Mutational analysis of a minibinder against a GlxA family transcriptional regulator

The target was an Actinomycetes GlxA family transcriptional regulator with an amidase domain, represented by a sequence that may cover just one domain: MTEHLAEPLTLATLAAQASMSTRTLSRRFRAQTGTTPLRWLINQRLHRARELLETTDLSVDQIAAAAGFGSPVILRQHFARVLSTTPSRYRRTFARSTEDAAG

The starting design was an 82-residue minibinder: SKRRRVFRRFVRRLSRELGDVDAARLRRAYYRGLEKGGLIAAIRATEAYLAANVSDLDIASKLFEEFLDALDDDDDDDDDDQ

Computed backbone of the complex, before any changes:
């Protein structure tokens, strides 16, 4: 994508910007994205969590808070559902895959 | 009101089907949002709470979509009619 406009938007944010009813927006969101607003938001937060796992030494607890999850348990469950792994395992696997950039 | 009834049913169903929903916190998020910026803000606050605190994505997403459909009942008169 060329800009931030399409990725960070939630159903509620999109409605506020587009002046649409929630019914119209919900149907449009599903048609446009192939998913629901909640699943989309969770995927956005998981994307942020992955970036933090790759680029920082923050603990999983700290990453959960920074990505907008209420606890590391919630982060782990969504992480497992979407990415089929745990945050800690992901970080270790990522670090090994990028051994040259271990800094 | 219809919106309040719809929201209360949504909270009740969430609390029954999901062990990690705190009904009081969810209600606070919704009504604080409603006070700040009306229905859209309330929906955003509800969505943010769910994304932050609910683990079962399938159940939460289904119930949230049902909630959005029920909230957007401006044409409730032309609901399936029986």
């Amino acid at each position: 994508m060329t800009e931030h406009l399409a990725e960070p938007l939630t159903l509620a944010t999109l409605a506020a910007q587009a002046s649409m009813s929630t019914r119209t927006l919900s149907r449009r969101f599903r048609a446009q994205t192939g998913t629901t607003p909640l699943r989309w938001l969770i995927n956005q937060r998981l994307h942020r969590a992955r970036e933090l796992l790759e680029t920082t030494d923050l603990s999983v607890d700290q990453i959960a808070a920074a990505a907008g999850f209420g606890s590391p348990v919630i982060l782990r469950q969504h992480f497992a559902r979407v990415l089929s792994t745990t945050p800690s395992r992901y970080r270790r696997t990522f670090a090994r895959s990028t051994e040259d950039a271990a800094g | 009101s219809k919106r309040r009834r719809v929201f209360r049913r949504f909270v009740r169903r969430l609390s029954r089907e999901l062990g990690d929903v705190d009904a009081a916190r969810l209600r606070r998020a919704y009504y604080r949002g409603l006070e700040k910026g009306g229905l859209i803000a309330a929906i955003r606050a509800t969505e943010a709470y769910l994304a932050a605190n609910v683990s079962d994505l399938d159940i939460a997403s289904k119930l949230f979509e049902e909630f959005l459909d029920a909230l957007d009942d401006d044409d409730d008169d032309d609901d399936d009619d029986q």

The site was largely helical. Binder helix 3 lay along a mostly nonpolar surface that included target A12, A15, P37, L38 and L41, and ended near R45, F69 and G70. The following binder loop met target Q77 and H78, and helix 4 ran past a more polar stretch containing target R39, T36, R30, R23 and T22. All structures and effects on binding were computed, and none was measured. Each step mutated the best design so far, termed the incumbent, and was compared with it.

Step 1 made V54H in the binder loop, where the valine backbone hydrogen-bonded to target H78. Predicted binding went down. The variant could not be placed reliably on the target, leaving no contacts to explain the loss, and the starting design remained the incumbent.

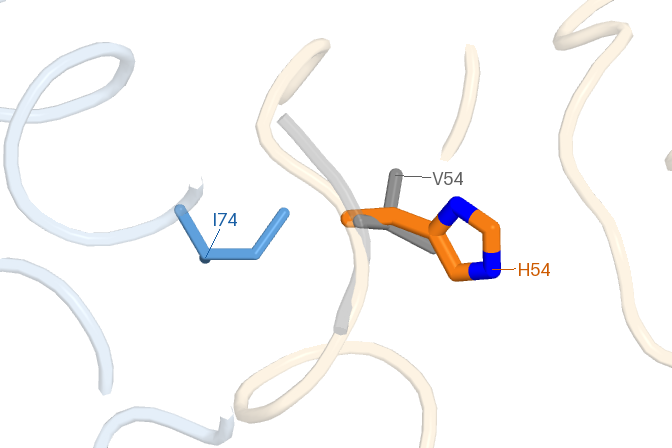
Binder mutation V54H with target I74, showing the old side chain in gray, the new one in orange and the target residue in blue. The close-ups each come from a single predicted structure, whose polar contacts are dashed; some don't hold up in repeat predictions, and the text doesn't count them.

Step 2 made A51L near the end of binder helix 3, where alanine rested against target L41 and R45. For A51L, the model expected binding to fall. No dependable pose emerged, possibly because leucine needed more room than this close approach allowed. Alanine was retained.

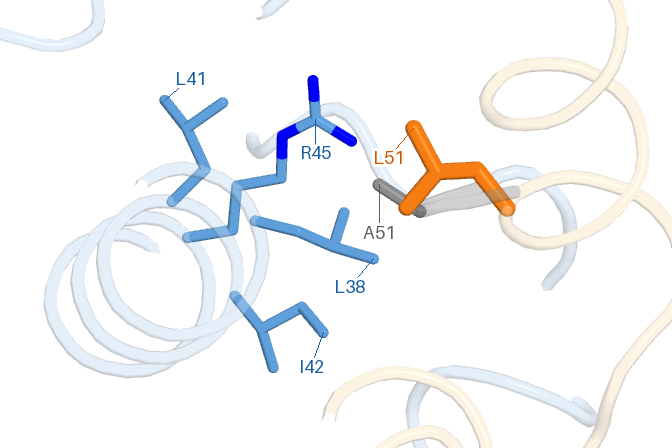
Binder mutation A51L with target L38, L41, I42 and R45.

Step 3 placed an aromatic ring in the binder loop with V54Y, replacing the valine whose backbone bonded to target H78. The mutation was predicted to give a looser binder than the incumbent and was dropped. Its pose was uncertain, so the effects of tyrosine's size and its hydroxyl could not be separated.

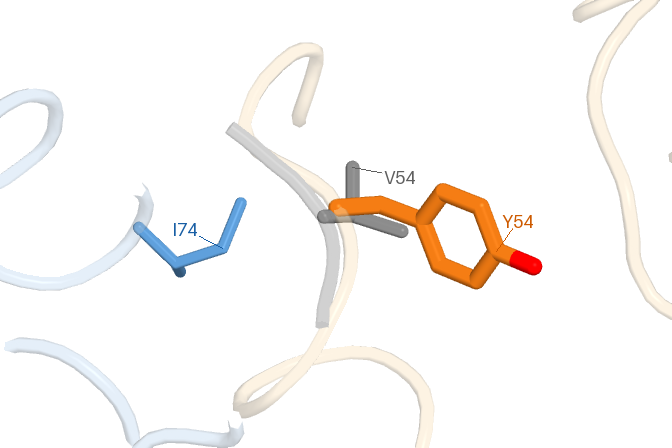
Binder mutation V54Y with target I74.

Step 4 made V54T at the same position beside target H78, keeping the branched shape but exchanging a methyl for a hydroxyl. Predicted binding with V54T worsened, again without a reliable pose, and valine stayed. All three replacements carried a polar group, which suggested that valine's nonpolar character mattered and that bulk alone was not the explanation.

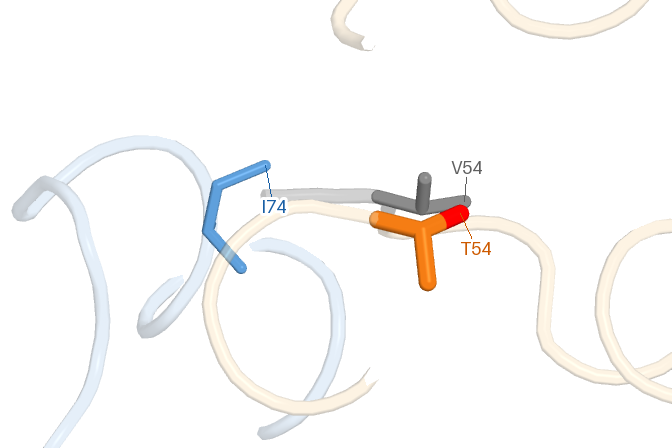
Binder mutation V54T with target I74.

Step 5 made D58Y in binder helix 4, replacing an aspartate that formed a salt bridge with target R39. Computed binding went down, and the mutation was discarded. With no trustworthy complex, this step alone could not distinguish loss of the charge from poor accommodation of the ring.

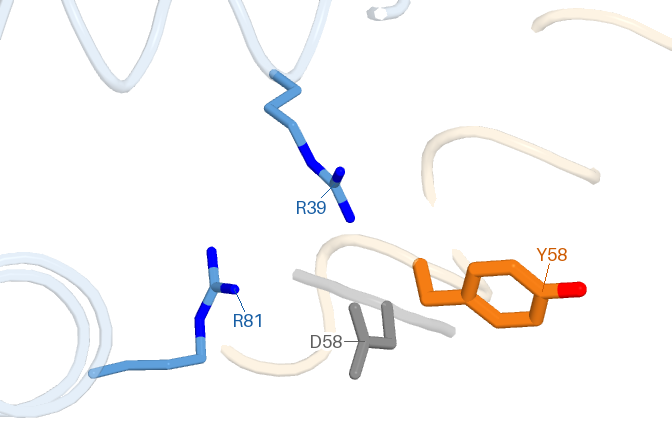
Binder mutation D58Y with target R39 and R81.

Step 6 made A48E in binder helix 3, where the alanine backbone hydrogen-bonded to target R45. The model expected binding to rise, and the variant became the incumbent. The glutamate only grazed target L41 and R45, while binder A51 gained contact with target I42. A negative charge near the arginine may have helped, although no salt bridge appeared.

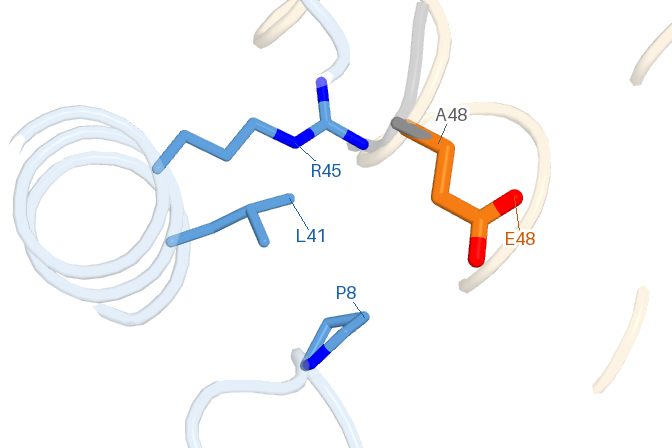
Binder mutation A48E with target P8, L41 and R45.

Step 7 made E65N in binder helix 4, whose glutamate lay against target T36 in the new incumbent. E65N likely made the binder looser, according to the model, and was not kept. The variant had no well-defined pose. A shorter, neutral side chain may have been a poorer match for the surface around target T36 and the positively charged R30.

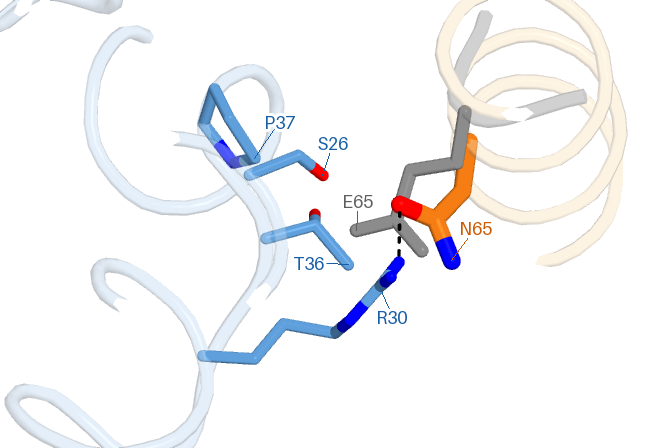
Binder mutation E65N with target S26, R30, T36 and P37.

Step 8 combined A51E and S61Y. Binder A51 had touched target L41, I42 and R45, while binder S61, in helix 4, had hydrogen-bonded to target T36 and contacted L38. Predicted binding with the pair worsened sharply, and both were dropped. No reliable pose resulted. Enlarging two small interface residues may have caused crowding, but the loss could not be assigned to either.

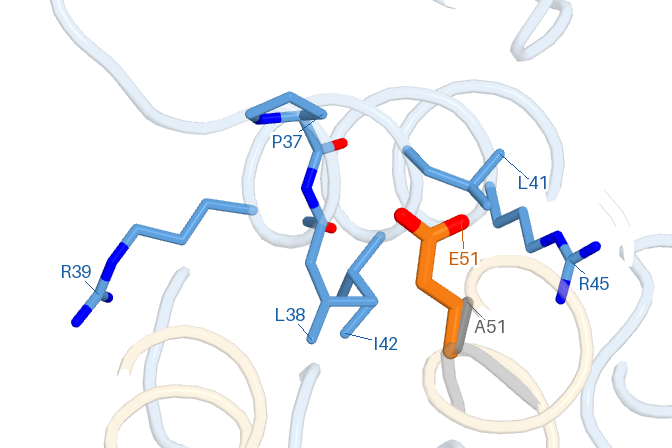
Binder mutation A51E, with the variant laid onto the earlier design's pose, beside target L38, L41, I42 and R45.

Step 9 combined A51W and E65Y, putting aromatic rings in place of the alanine facing target L41, I42 and R45 and the glutamate facing target T36. Modelled binding went down steeply, and the incumbent stood. The complex could not be modelled with confidence. Tryptophan was plausibly too large for the alanine's space, though this step did not isolate its effect.

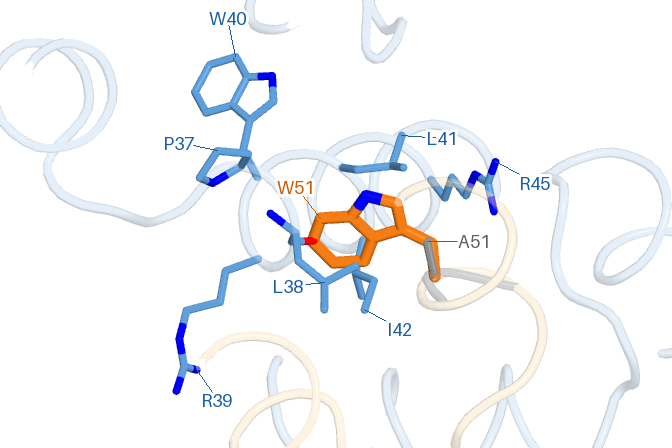
Binder mutation A51W, with the variant laid onto the earlier design's pose, beside target L38, L41, I42 and R45.

Step 10 made E47L in binder helix 3, where glutamate lay against target P37, L38 and L41. For E47L, the model expected binding to rise greatly, and the mutation joined A48E in the incumbent. Leucine touched the same residues, and binder A51 lost its contact with target I42. The gain probably came from better-matched chemistry. A carboxylate pressed against proline and leucines gives up water without finding a polar partner, whereas leucine buries such a surface favorably.

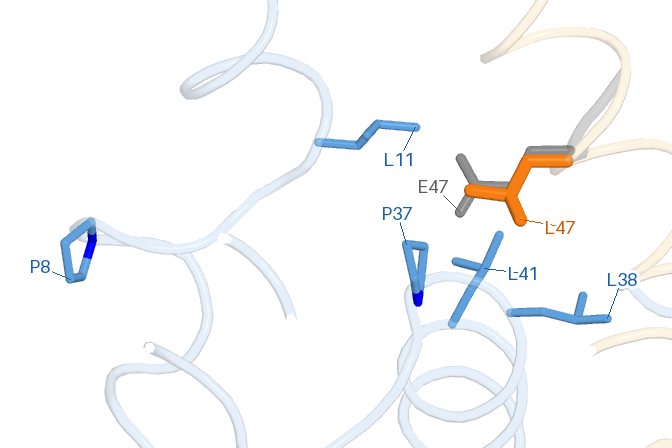
Binder mutation E47L with target P8, L11, P37, L38 and L41.

Step 11 made A51M, substituting a long, flexible side chain for the alanine against target L41 and R45. It was predicted to give a far looser binder than the incumbent and was rejected. Methionine kept both contacts and also reached target I42, G68 and F69, while binder E48 gained a salt bridge with target R45. These added contacts did not explain the result. As with leucine at this position, the extra volume may have kept helix 3 from seating well.

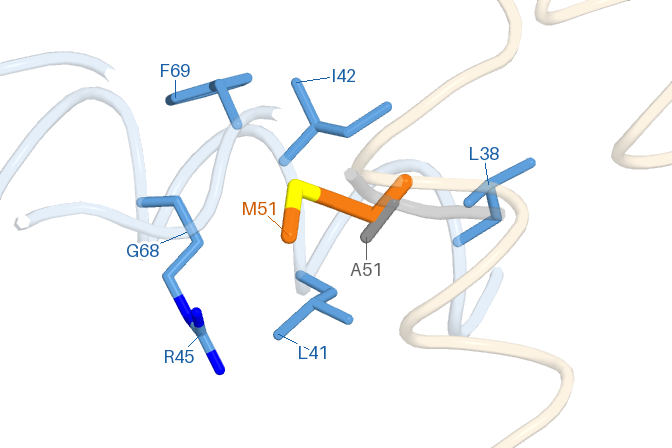
Binder mutation A51M with target L41, I42, R45, G68 and F69.

Step 12 made D58L, removing the helix 4 charge that paired with target R39. Predicted binding with D58L held about level, and the incumbent was unchanged. Leucine made only marginal contact with the arginine, and binder L57 lost contact with target I42. The salt bridge thus appeared dispensable here. The earlier loss with tyrosine may have reflected its ring, although it was tested in a different background.

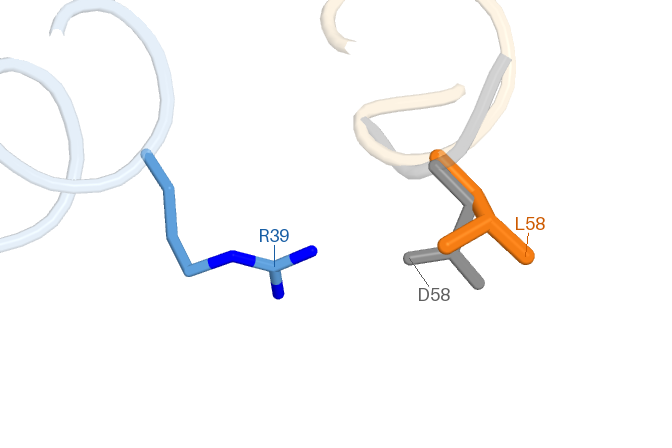
Binder mutation D58L with target R39.

Step 13 made E65Y alone. In this incumbent, the glutamate hydrogen-bonded to target S26, formed a salt bridge with R30 and touched T36. Computed binding went down, and glutamate was retained. Tyrosine lay against target S26, T36 and P37 but made neither polar bond. Binder I40 gained contact with target A12, and binder D72 shifted its packing from target R23 to S21. Together with E65N, the result suggested that this surface favored an acidic side chain over a neutral one.

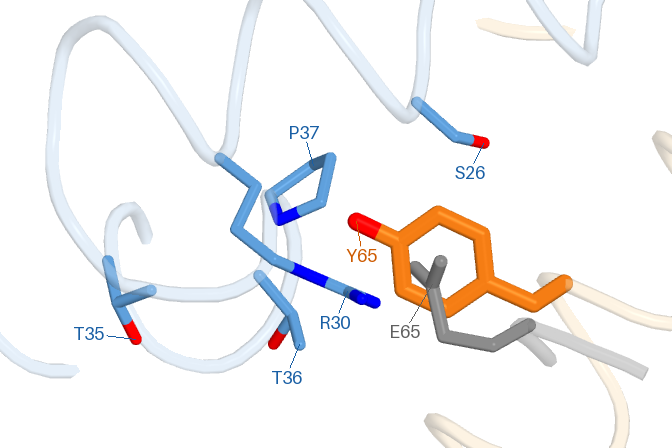
Binder mutation E65Y with target S26, R30, T36 and P37.

Step 14 made R44I in binder helix 3, where arginine only brushed target L11. The model expected binding to hold, and the mutation was not adopted. Isoleucine settled against target A12, but this small nonpolar contact apparently added little.

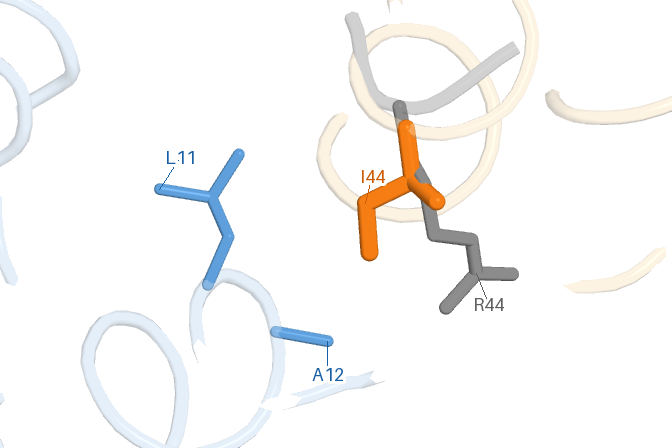
Binder mutation R44I with target L11 and A12.

Step 15 made S55N in the binder loop, where serine touched target Q77. The variant was predicted to be neither appreciably tighter nor looser, so the incumbent stood. Asparagine kept the contact, binder R44 packed against target L11, and binder E65 ceased packing against target T36. The amide formed no new hydrogen bond with the target, which may explain the lack of effect.

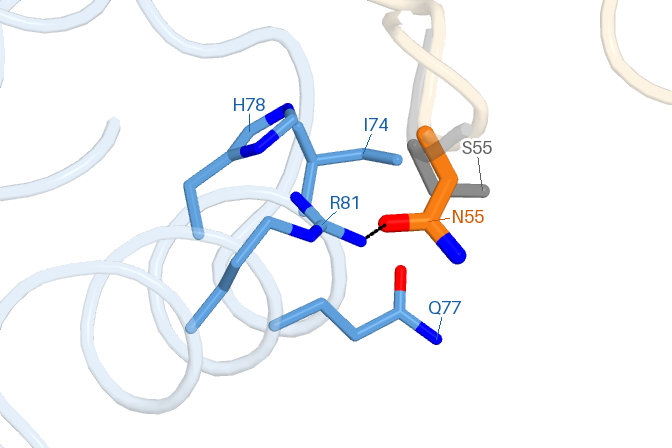
Binder mutation S55N with target I74, Q77, H78 and R81.

Step 16 combined A51D and D58N, adding a charge where alanine met target L41 and R45 and removing the one paired with target R39. Predicted binding with these mutations worsened greatly, and neither was kept. No credible pose was obtained. Since the binder had tolerated a neutral residue at position 58, aspartate in the confined position 51 was the likelier cause, but it was not tested alone.

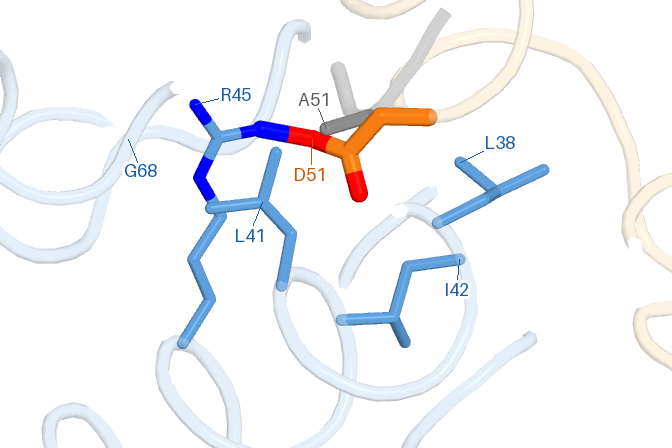
Binder mutation A51D with target L38, L41, I42, R45 and G68.

Step 17 made I40L in binder helix 3, where isoleucine rested on target A15. Modelled binding stayed essentially where it was, and isoleucine remained. Leucine made the same contact, suggesting that the position of the side-chain branch mattered little.

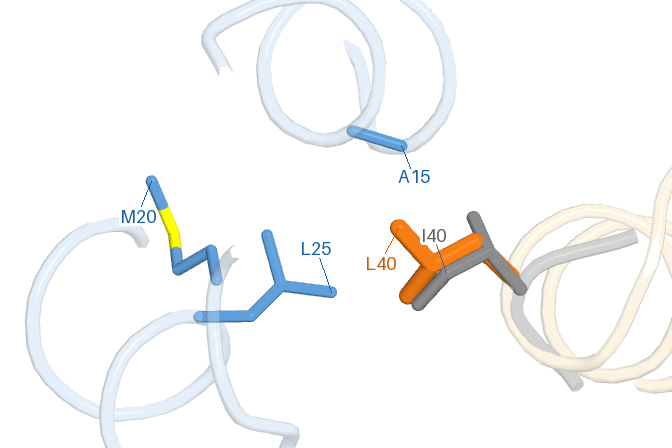
Binder mutation I40L with target A15, M20 and L25.

Step 18 made L68I in binder helix 4, where leucine lay against target T22 and hydrogen-bonded to it through the backbone. For L68I, the model expected binding to hold, and the incumbent was kept. Isoleucine preserved both interactions, probably because it offered similar nonpolar bulk and the hydrogen bond did not involve its side chain.

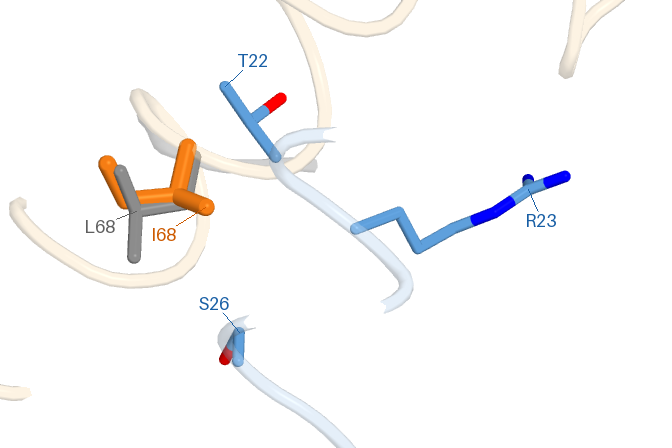
Binder mutation L68I with target T22, R23 and S26.

Step 19 combined S55A and L57V. The binder's loop serine had touched target Q77, and its helix 4 leucine had contacted target L38, R39 and I42. The pair was predicted to make a tighter binder than the incumbent, and both mutations were carried forward. The smaller residues kept the same partners, while packing was lost between binder E65 and target T36 and between binder L71 and target T22. The contacts did not account for the gain. Reduced bulk may have eased the fit, but neither mutation could be credited separately.

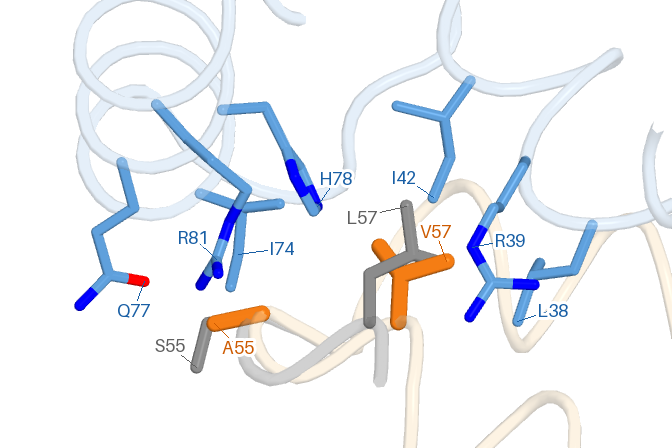
Binder mutations S55A and L57V with target L38, R39, I42 and Q77.

The best design overall carried E47L, A48E, S55A and L57V: SKRRRVFRRFVRRLSRELGDVDAARLRRAYYRGLEKGGLIAAIRATLEYLAANVADVDIASKLFEEFLDALDDDDDDDDDDQ

It was predicted to bind far better than the starting design, and its interface was modelled with confidence.

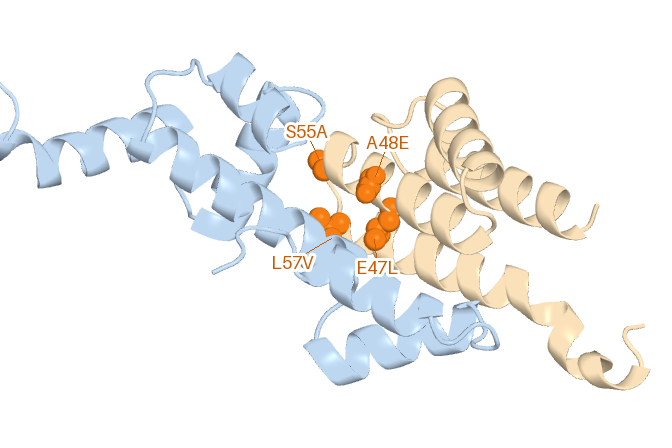
The whole final complex, with the target in pale blue, the binder in pale orange and side chains that differ from the start as orange spheres.

Taken together, the predictions favored a nonpolar, closely fitted center. The clearest preference was for leucine over glutamate at binder position 47, which in the final complex covered target L11, P37, L38 and L41. Alanine was favored at binder position 51, against target L41 and R45, since every variant with a larger residue there fared worse, even one that added contacts. Valine was preferred to more polar residues at binder position 54, and alanine at 55 with valine at 57 was favored as a pair.

Around this center, the predictions favored glutamate at binder position 48, near target R45, and at binder position 65, near target R30, although the latter was no longer among the final contacts. Binder A52, S61, D69 and D72 made polar bonds to target G70, T36, R23 and T22, respectively, but none was tested alone. Binder positions 40, 44, 58 and 68 accepted the aliphatic replacements tried, without gain. The changes to avoid, on these predictions, were a charge against the target's proline and leucine patch, added bulk at binder position 51, polar groups at 54, tyrosine at 58 and loss of the acid at 65.